Engineer: The target is a permuted papain-like amidase of the YaeF/YiiX C92 family from unclassified Bacteroidota, possibly just one domain, and the binder is a nanobody.

Target sequence: MKQVLFLFMLMTIINNIVAKAQNSIVKIDSFKLQNGDLLFQDLDCGLFCDAIEEVTNGINGAKLSHVGIVLIINDSIFLIEAISKGVSITSFHDFINRSFDADGNPKVFVGRLKDEYQHLIPFAMKEAISIIGKPYDEDFDINNDAYYCSEIVYTAFFRANNNQVFFELQPMTYISPNTGKTYEIWTDYFKKLKIPIPEGKPGINPGGISRSCYLNIYYPYGKPLGLKK

Starting nanobody: QVQLQESGGGLVQPGGSLRLSCAASGSIFSFSAMGWYRQTPGNQRELVATINRRGGTKYADSLKGRFTISRENAENTVYLQMNSLKPEDTAIYYCKYRIMYPNLRVEDYWGQGTQVTVSS

Predicted structure:
Amino acid sequence: MKQVLFLFMLMTIINNIVAKAQNSIVKIDSFKLQNGDLLFQDLDCGLFCDAIEEVTNGINGAKLSHVGIVLIINDSIFLIEAISKGVSITSFHDFINRSFDADGNPKVFVGRLKDEYQHLIPFAMKEAISIIGKPYDEDFDINNDAYYCSEIVYTAFFRANNNQVFFELQPMTYISPNTGKTYEIWTDYFKKLKIPIPEGKPGINPGGISRSCYLNIYYPYGKPLGLKK
Amino acid sequence: QVQLQESGGGLVQPGGSLRLSCAASGSIFSFSAMGWYRQTPGNQRELVATINRRGGTKYADSLKGRFTISRENAENTVYLQMNSLKPEDTAIYYCKYRIMYPNLRVEDYWGQGTQVTVSS
């Protein structure tokens, strides 16, 4: 009964997402996405995104502030991602239309597991689906039952890999490399949460994941800022 | 807490030009985008143009080539240059200021609106 109710609720959510996708047009080339593909995104979300991007370079210098996992249902493309309402399923159209490069193309590129690791994908997708509905991790704490964008990716593949690290954690920093001081936007953020800034605590961000040796990178859309050859 | 001061509206002849201005002030300095929307009586606000902190722009398809959005970083001010104005451009033009958080929560702040009237 609970499993049937959960599946019905999930199908209702997916149907609403598909209906939204049909109301807008996104120019997409012939690149075929697969389950478990990672969409790395440059959100242009102002000072918060600037701070995230400045402390960790993405592959080839890309400025990345967000990531989602591709979920394909009946040939429709969705993203599992962590947003303000929690771990959610978002239509491809709504995900990719958040920010654009100078040519008007979405600032998104694709990370795909190399062939020797693709056996993890069915297990990682099961794990990522299992956390849909969990709250957003405002504390950026890898050890709670809440998730930020890159934490979904970390957790899904950790669990899929027999609870062994796949994408590595790093000590996180909220200090500007240019000034040597904590970004004011982060000081205000953690003050409002009434917790100390978790400087040096383990975490993971989109830039770090994009540099993983386990991924092939494809550029079928536009280009995040900073991307070099 | 964000306050928006709009100016530059008014009455203009068809084919004429106007330059709208929107200056943002307040305790929040983390905008992700600013832009212009317009509204005619009985209709929803519709996008005119947006600009982000890095200078990236987006325009309504119907306005290509006639309207240009730009900004002045030092003043948190955005401008809308409107050329070749037509009677159908008559509307109240609203400035919008968007704050986006890392979790994609958005907070939108709106100006009071400035009337643009293109005479018949």

Where is the site?

Analyst: It is mostly loops, including the target's L43 to G46, I83, S84 and R98 to A102, with helical L47, F48, D50 and I52. Numbering is sequential along each chain, not an antibody scheme. All structures and binding outcomes here are computed estimates, and none has been measured.

Engineer: What does R53M/R54I/L104S do to the nanobody?

Analyst: It is expected to hurt badly, and the start remains the template, the design each round builds on. Originally, R54 in CDR2 forms salt bridges with the target's D42, D44, D50 and E53, while L104 in CDR3 packs against its L43, H66, I83 and R98. The variant cannot be placed reliably, so losing that charge and hydrophobic bulk is only a plausible cause.

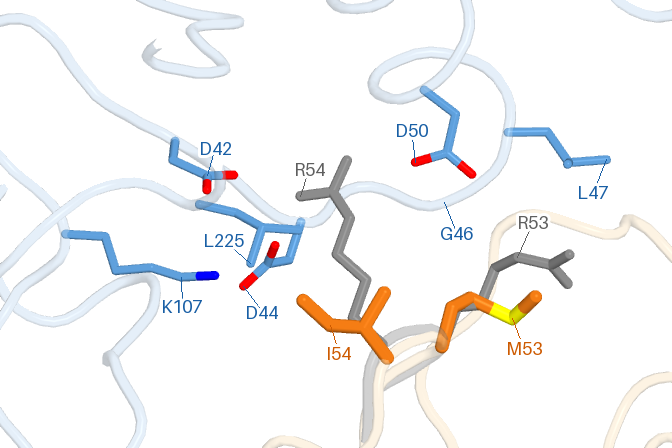
R54I and R53M, overlaid on the earlier pose near target D42, D44 and D50, with old side chains gray, new ones orange and target residues blue. These views use one predicted model apiece and draw its polar contacts as dashes; the text follows the consensus of the predictions, so the two can differ.

Engineer: And N52S/R53S/R54K?

Analyst: Predicted binding is about unchanged, so the template stays. The serines give up N52's hydrogen bond to target D44 and R53's packing on target G46 and L47. K54 still pairs with target D42 and E53, and P102 gains target F140, which may compensate.

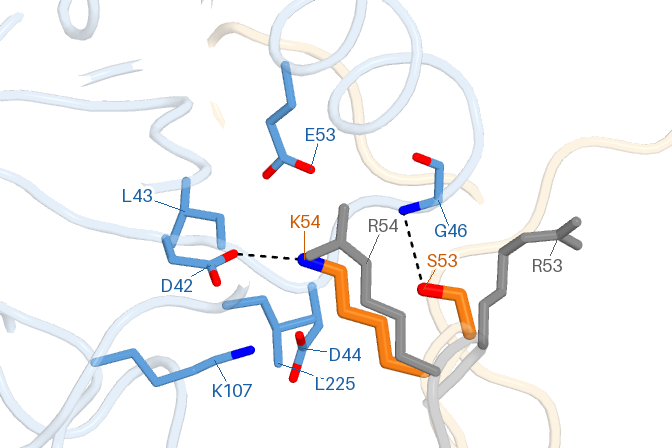
R54K and R53S near target D42, D44, G46 and E53.

Engineer: How does R54S/P102I/R105K fare?

Analyst: It ranks better and becomes the template. R54 had salt bridges but also lay near the target's positive K107. Serine hydrogen-bonds to both K107 and D44, so a small neutral group may suit this mixed charge. I102 keeps proline's contacts with target F48 and I52, K105 still just grazes target S84, and binder S32 gains a hydrogen bond to D44's backbone. No edit can be credited alone.

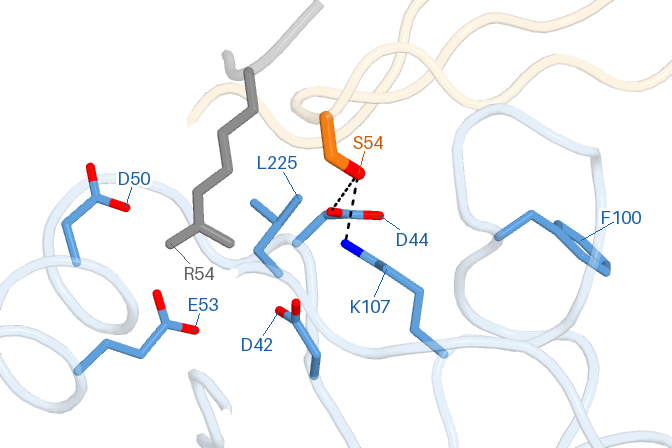
R54S among target D42, D44, D50, E53 and K107.

Engineer: What about F29P/S32G/M100V?

Analyst: That is a much poorer predicted binder. In CDR1, P29 hardly reaches target L47, where phenylalanine packed, and G32 has no hydroxyl for D44's backbone. In CDR3, the shorter V100 keeps target C45 but loses L43. Any of these losses could contribute.

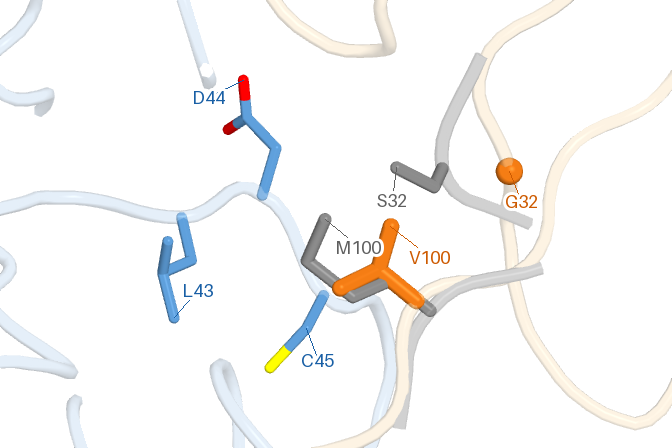
M100V and S32G beside target L43, D44 and C45.

Engineer: What happens with F29N/S30N/N52F?

Analyst: Predicted binding is improved, and all three edits carry forward. N29 lets go of target L47, but N30 takes over that packing. The binder's F52 trades asparagine's hydrogen bonds for packing on the target's D44, R98, S99 and F100, a surface that plausibly suits a broad ring. Binder S54 also adds a backbone hydrogen bond to D44.

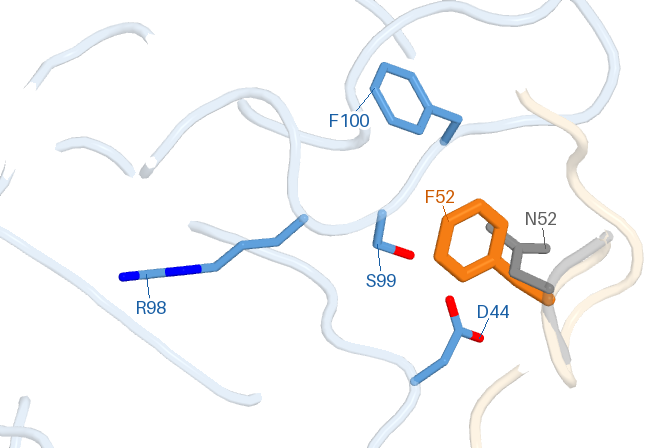
N52F against target D44, R98, S99 and F100.

Engineer: How about F52R/R53A/I102P?

Analyst: It ranks far worse, and the pose shifts. R52 forms a salt bridge with target D44 but gives up the ring's packing. A53 loses the salt bridge that R53 makes with target D50 in this template. P102 keeps target F48 and I52 but leaves F140 and W186. Hydrogen bonds from binder S32 and S54 also disappear, suggesting a broadly disturbed fit.

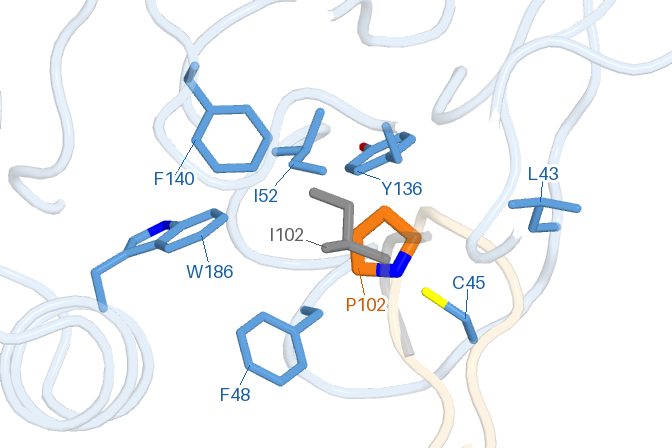
I102P near target F48, I52, F140 and W186.

Engineer: And F31L/G55F/K105R?

Analyst: This is computed to be favorable and becomes the template, though the contacts don't explain why. Binder position 31 still only brushes target G46, 55 has no persistent contact, and 105, arginine again, still skims target S84.

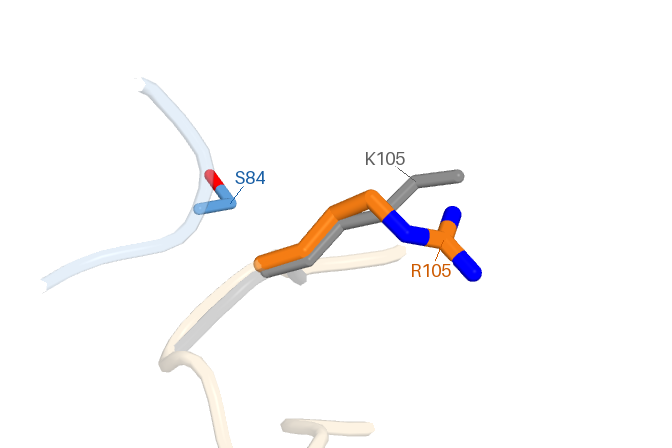
K105R beside target S84.

Engineer: What comes of S32T/I102T/R105L?

Analyst: Predicted binding is sharply reduced. T32 keeps its hydrogen bond, L105 packs on target S84, and T102 still meets target F48 and I52, although a polar hydroxyl may suit them less well. Elsewhere, binder N30 loses its hydrogen bond to target L47's backbone, and S54 its backbone bond to D44.

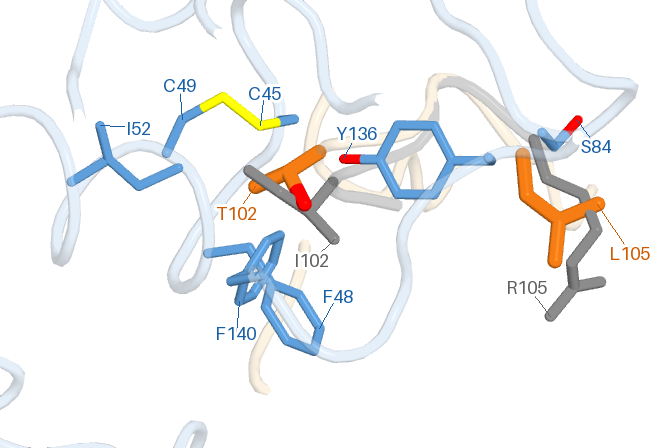
I102T and R105L near target F48, I52 and S84.

Engineer: What does R53K/S54A/I102T do?

Analyst: It is expected to hurt greatly. K53 preserves the salt bridge to target D50 but not arginine's packing on D44 and G46. A54 loses serine's hydrogen bonds to D44 and K107, and threonine again faces the target's hydrophobic F48 and I52. Keeping the charge at 53 is not enough in this combination.

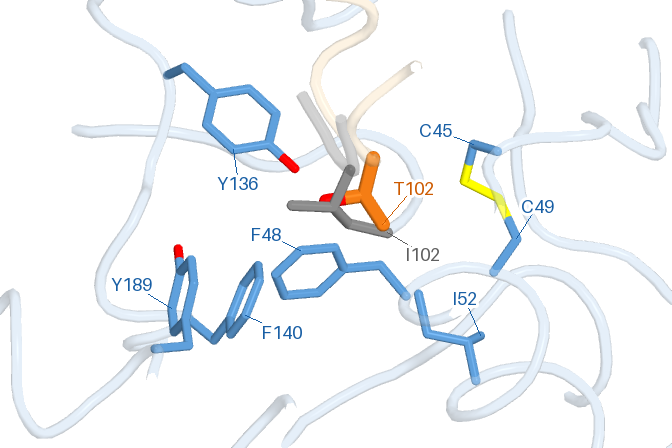
I102T beside target F48, I52 and F140.

Engineer: How does N29D/S32D/R53D rank?

Analyst: Far worse than the template. D29 gains a backbone hydrogen bond with target L47, while N30 loses its own. D32 now sits close to target D44, and D53 close to target D50. Repulsion replacing a hydrogen bond and a salt bridge is the likely problem.

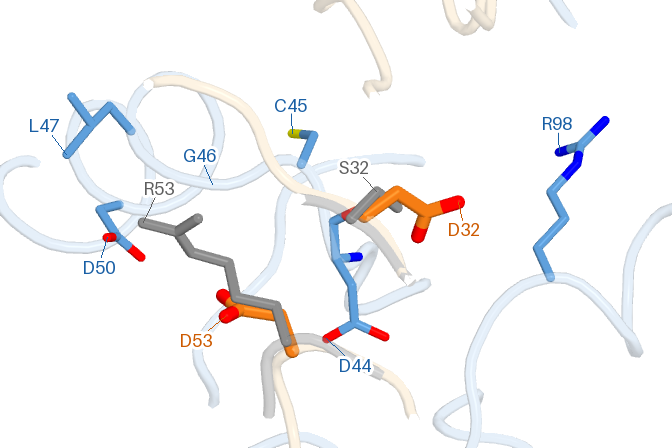
R53D and S32D near target D44 and D50.

Engineer: And S32P/R53S/R105Y?

Analyst: The set is computed to be strongly unfavorable. P32 cannot donate serine's hydrogen bond, and S53 exchanges the salt bridge to target D50 for a hydrogen bond to D44. Y105 packs on target S84, but binder N30 and S54 lose hydrogen bonds too. R53S was tolerated in round two, perhaps because lysine at 54 then supplied positive charge.

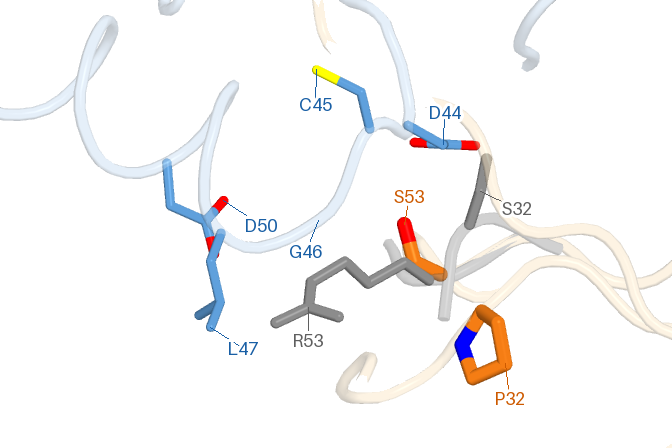
R53S and S32P near target D44, G46 and D50.

Engineer: What about R53T/L104M/R105H?

Analyst: It makes a far poorer predicted binder. M104 keeps leucine's partners, and H105 is as peripheral as arginine. The clearest local change is T53, which loses target D50 and scarcely reaches D44. Binder N30 also loses its hydrogen bond, and M100 its packing on target L43.

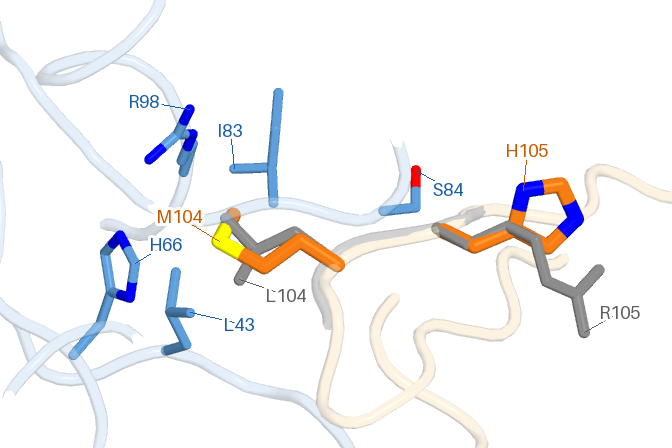
L104M and R105H near target L43, H66, I83, S84 and R98.

Engineer: What happens with N30H/R53T/N103W?

Analyst: Predicted binding is greatly reduced. W103 keeps the backbone hydrogen bond with target S84 and spreads onto target I52, F140 and Y189, while binder I102 loses I52. H30 leaves target L47, and T53 again lacks the salt bridge. The added aromatic contact apparently cannot offset those losses.

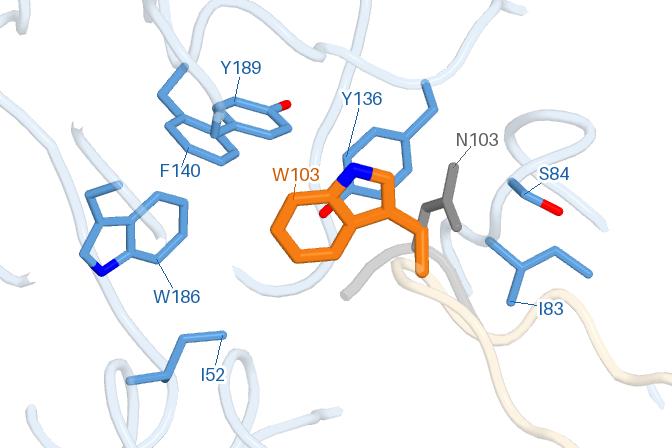
N103W among target I52, S84, Y136, F140 and Y189.

Engineer: How does K58R/L104N/R105M fare?

Analyst: It ranks worse. R58 packs on target F100 as lysine did, and M105 rests on target S84. Polar N104 retains only target I83, losing L43, H66 and R98, which suggests this pocket prefers a hydrophobic side chain.

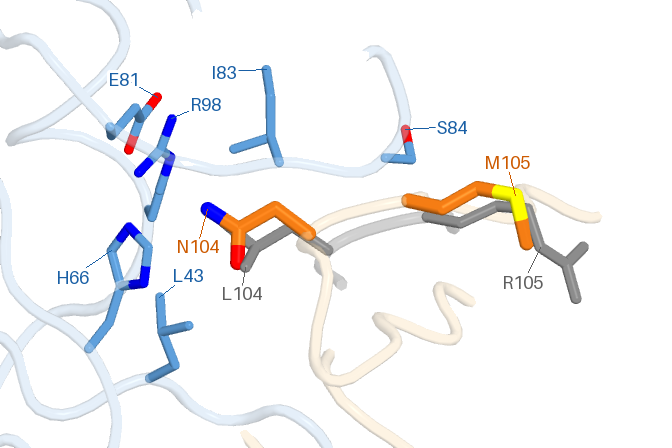
L104N and R105M near target L43, H66, I83, S84 and R98.

Engineer: And R53S/G56A/N103S?

Analyst: That is expected to hurt considerably. S103 keeps asparagine's contacts with target S84 and Y136, and A56, like glycine, only skirts target F100 and D101. S53 loses the salt bridge to D50, and hydrogen bonds from binder N30 and S54 go too, making position 53 the leading suspect.

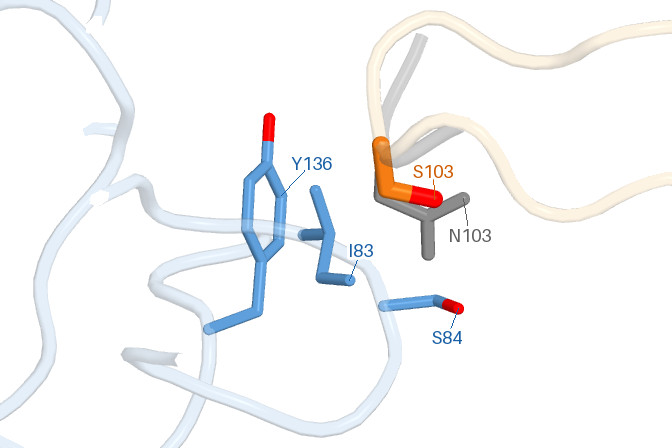
N103S beside target I83, S84 and Y136.

Engineer: What does L31P/G56D/Y101F do?

Analyst: It ranks much worse. D56 gains packing on target A102, and the binder's F101 on target F48. P31 loses its faint contact with target G46, N30 its hydrogen bond, and F52 its packing on target D44 and S99. Proline and the loss of glycine may distort CDR1 and CDR2, though neither is isolated.

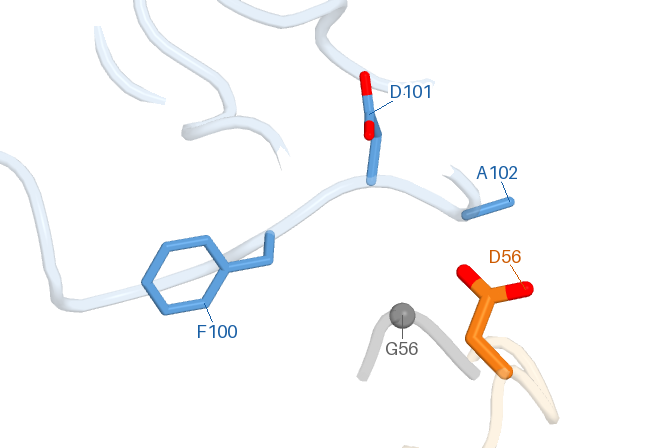
G56D near target F100, D101 and A102.

Engineer: Which design is best overall?

Analyst: The template from round seven, carrying F29N/S30N/F31L/N52F/R54S/G55F/P102I. It is a far better predicted binder than the start, with a confidently modelled interface.

Final nanobody: QVQLQESGGGLVQPGGSLRLSCAASGSINNLSAMGWYRQTPGNQRELVATIFRSFGTKYADSLKGRFTISRENAENTVYLQMNSLKPEDTAIYYCKYRIMYINLRVEDYWGQGTQVTVSS

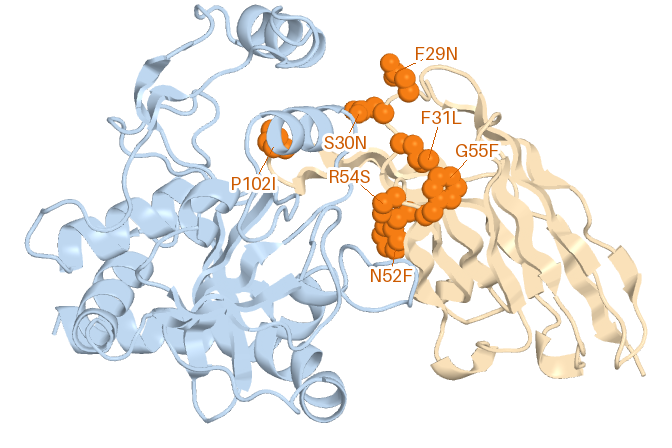
The final complex, with the target pale blue, the binder pale orange and side chains that differ from the start as orange spheres.

Engineer: So what does this target want from a binder?

Analyst: With the caution that edits always came in groups, the predictions favor small hydrogen-bonding side chains around the target's D44, supplied by S32 and S54, with N30 bonding to L47's backbone. They favor an aromatic at binder position 52 against the target's R98 to F100, and arginine at 53 to pair with D50 once 54 is neutral.

In CDR3 they favor hydrophobic packing: M100 on the target's L43 and C45, I102 on its F48 and I52, and L104 between its L43, H66, I83 and R98. Position 103 bonds to S84 through its backbone, with each side chain tried.

They disfavor acidic residues facing D44 or D50, polar replacements at 102 and 104, prolines in CDR1, and extra contact gained at the cost of the hydrogen bonds around D44 and L47.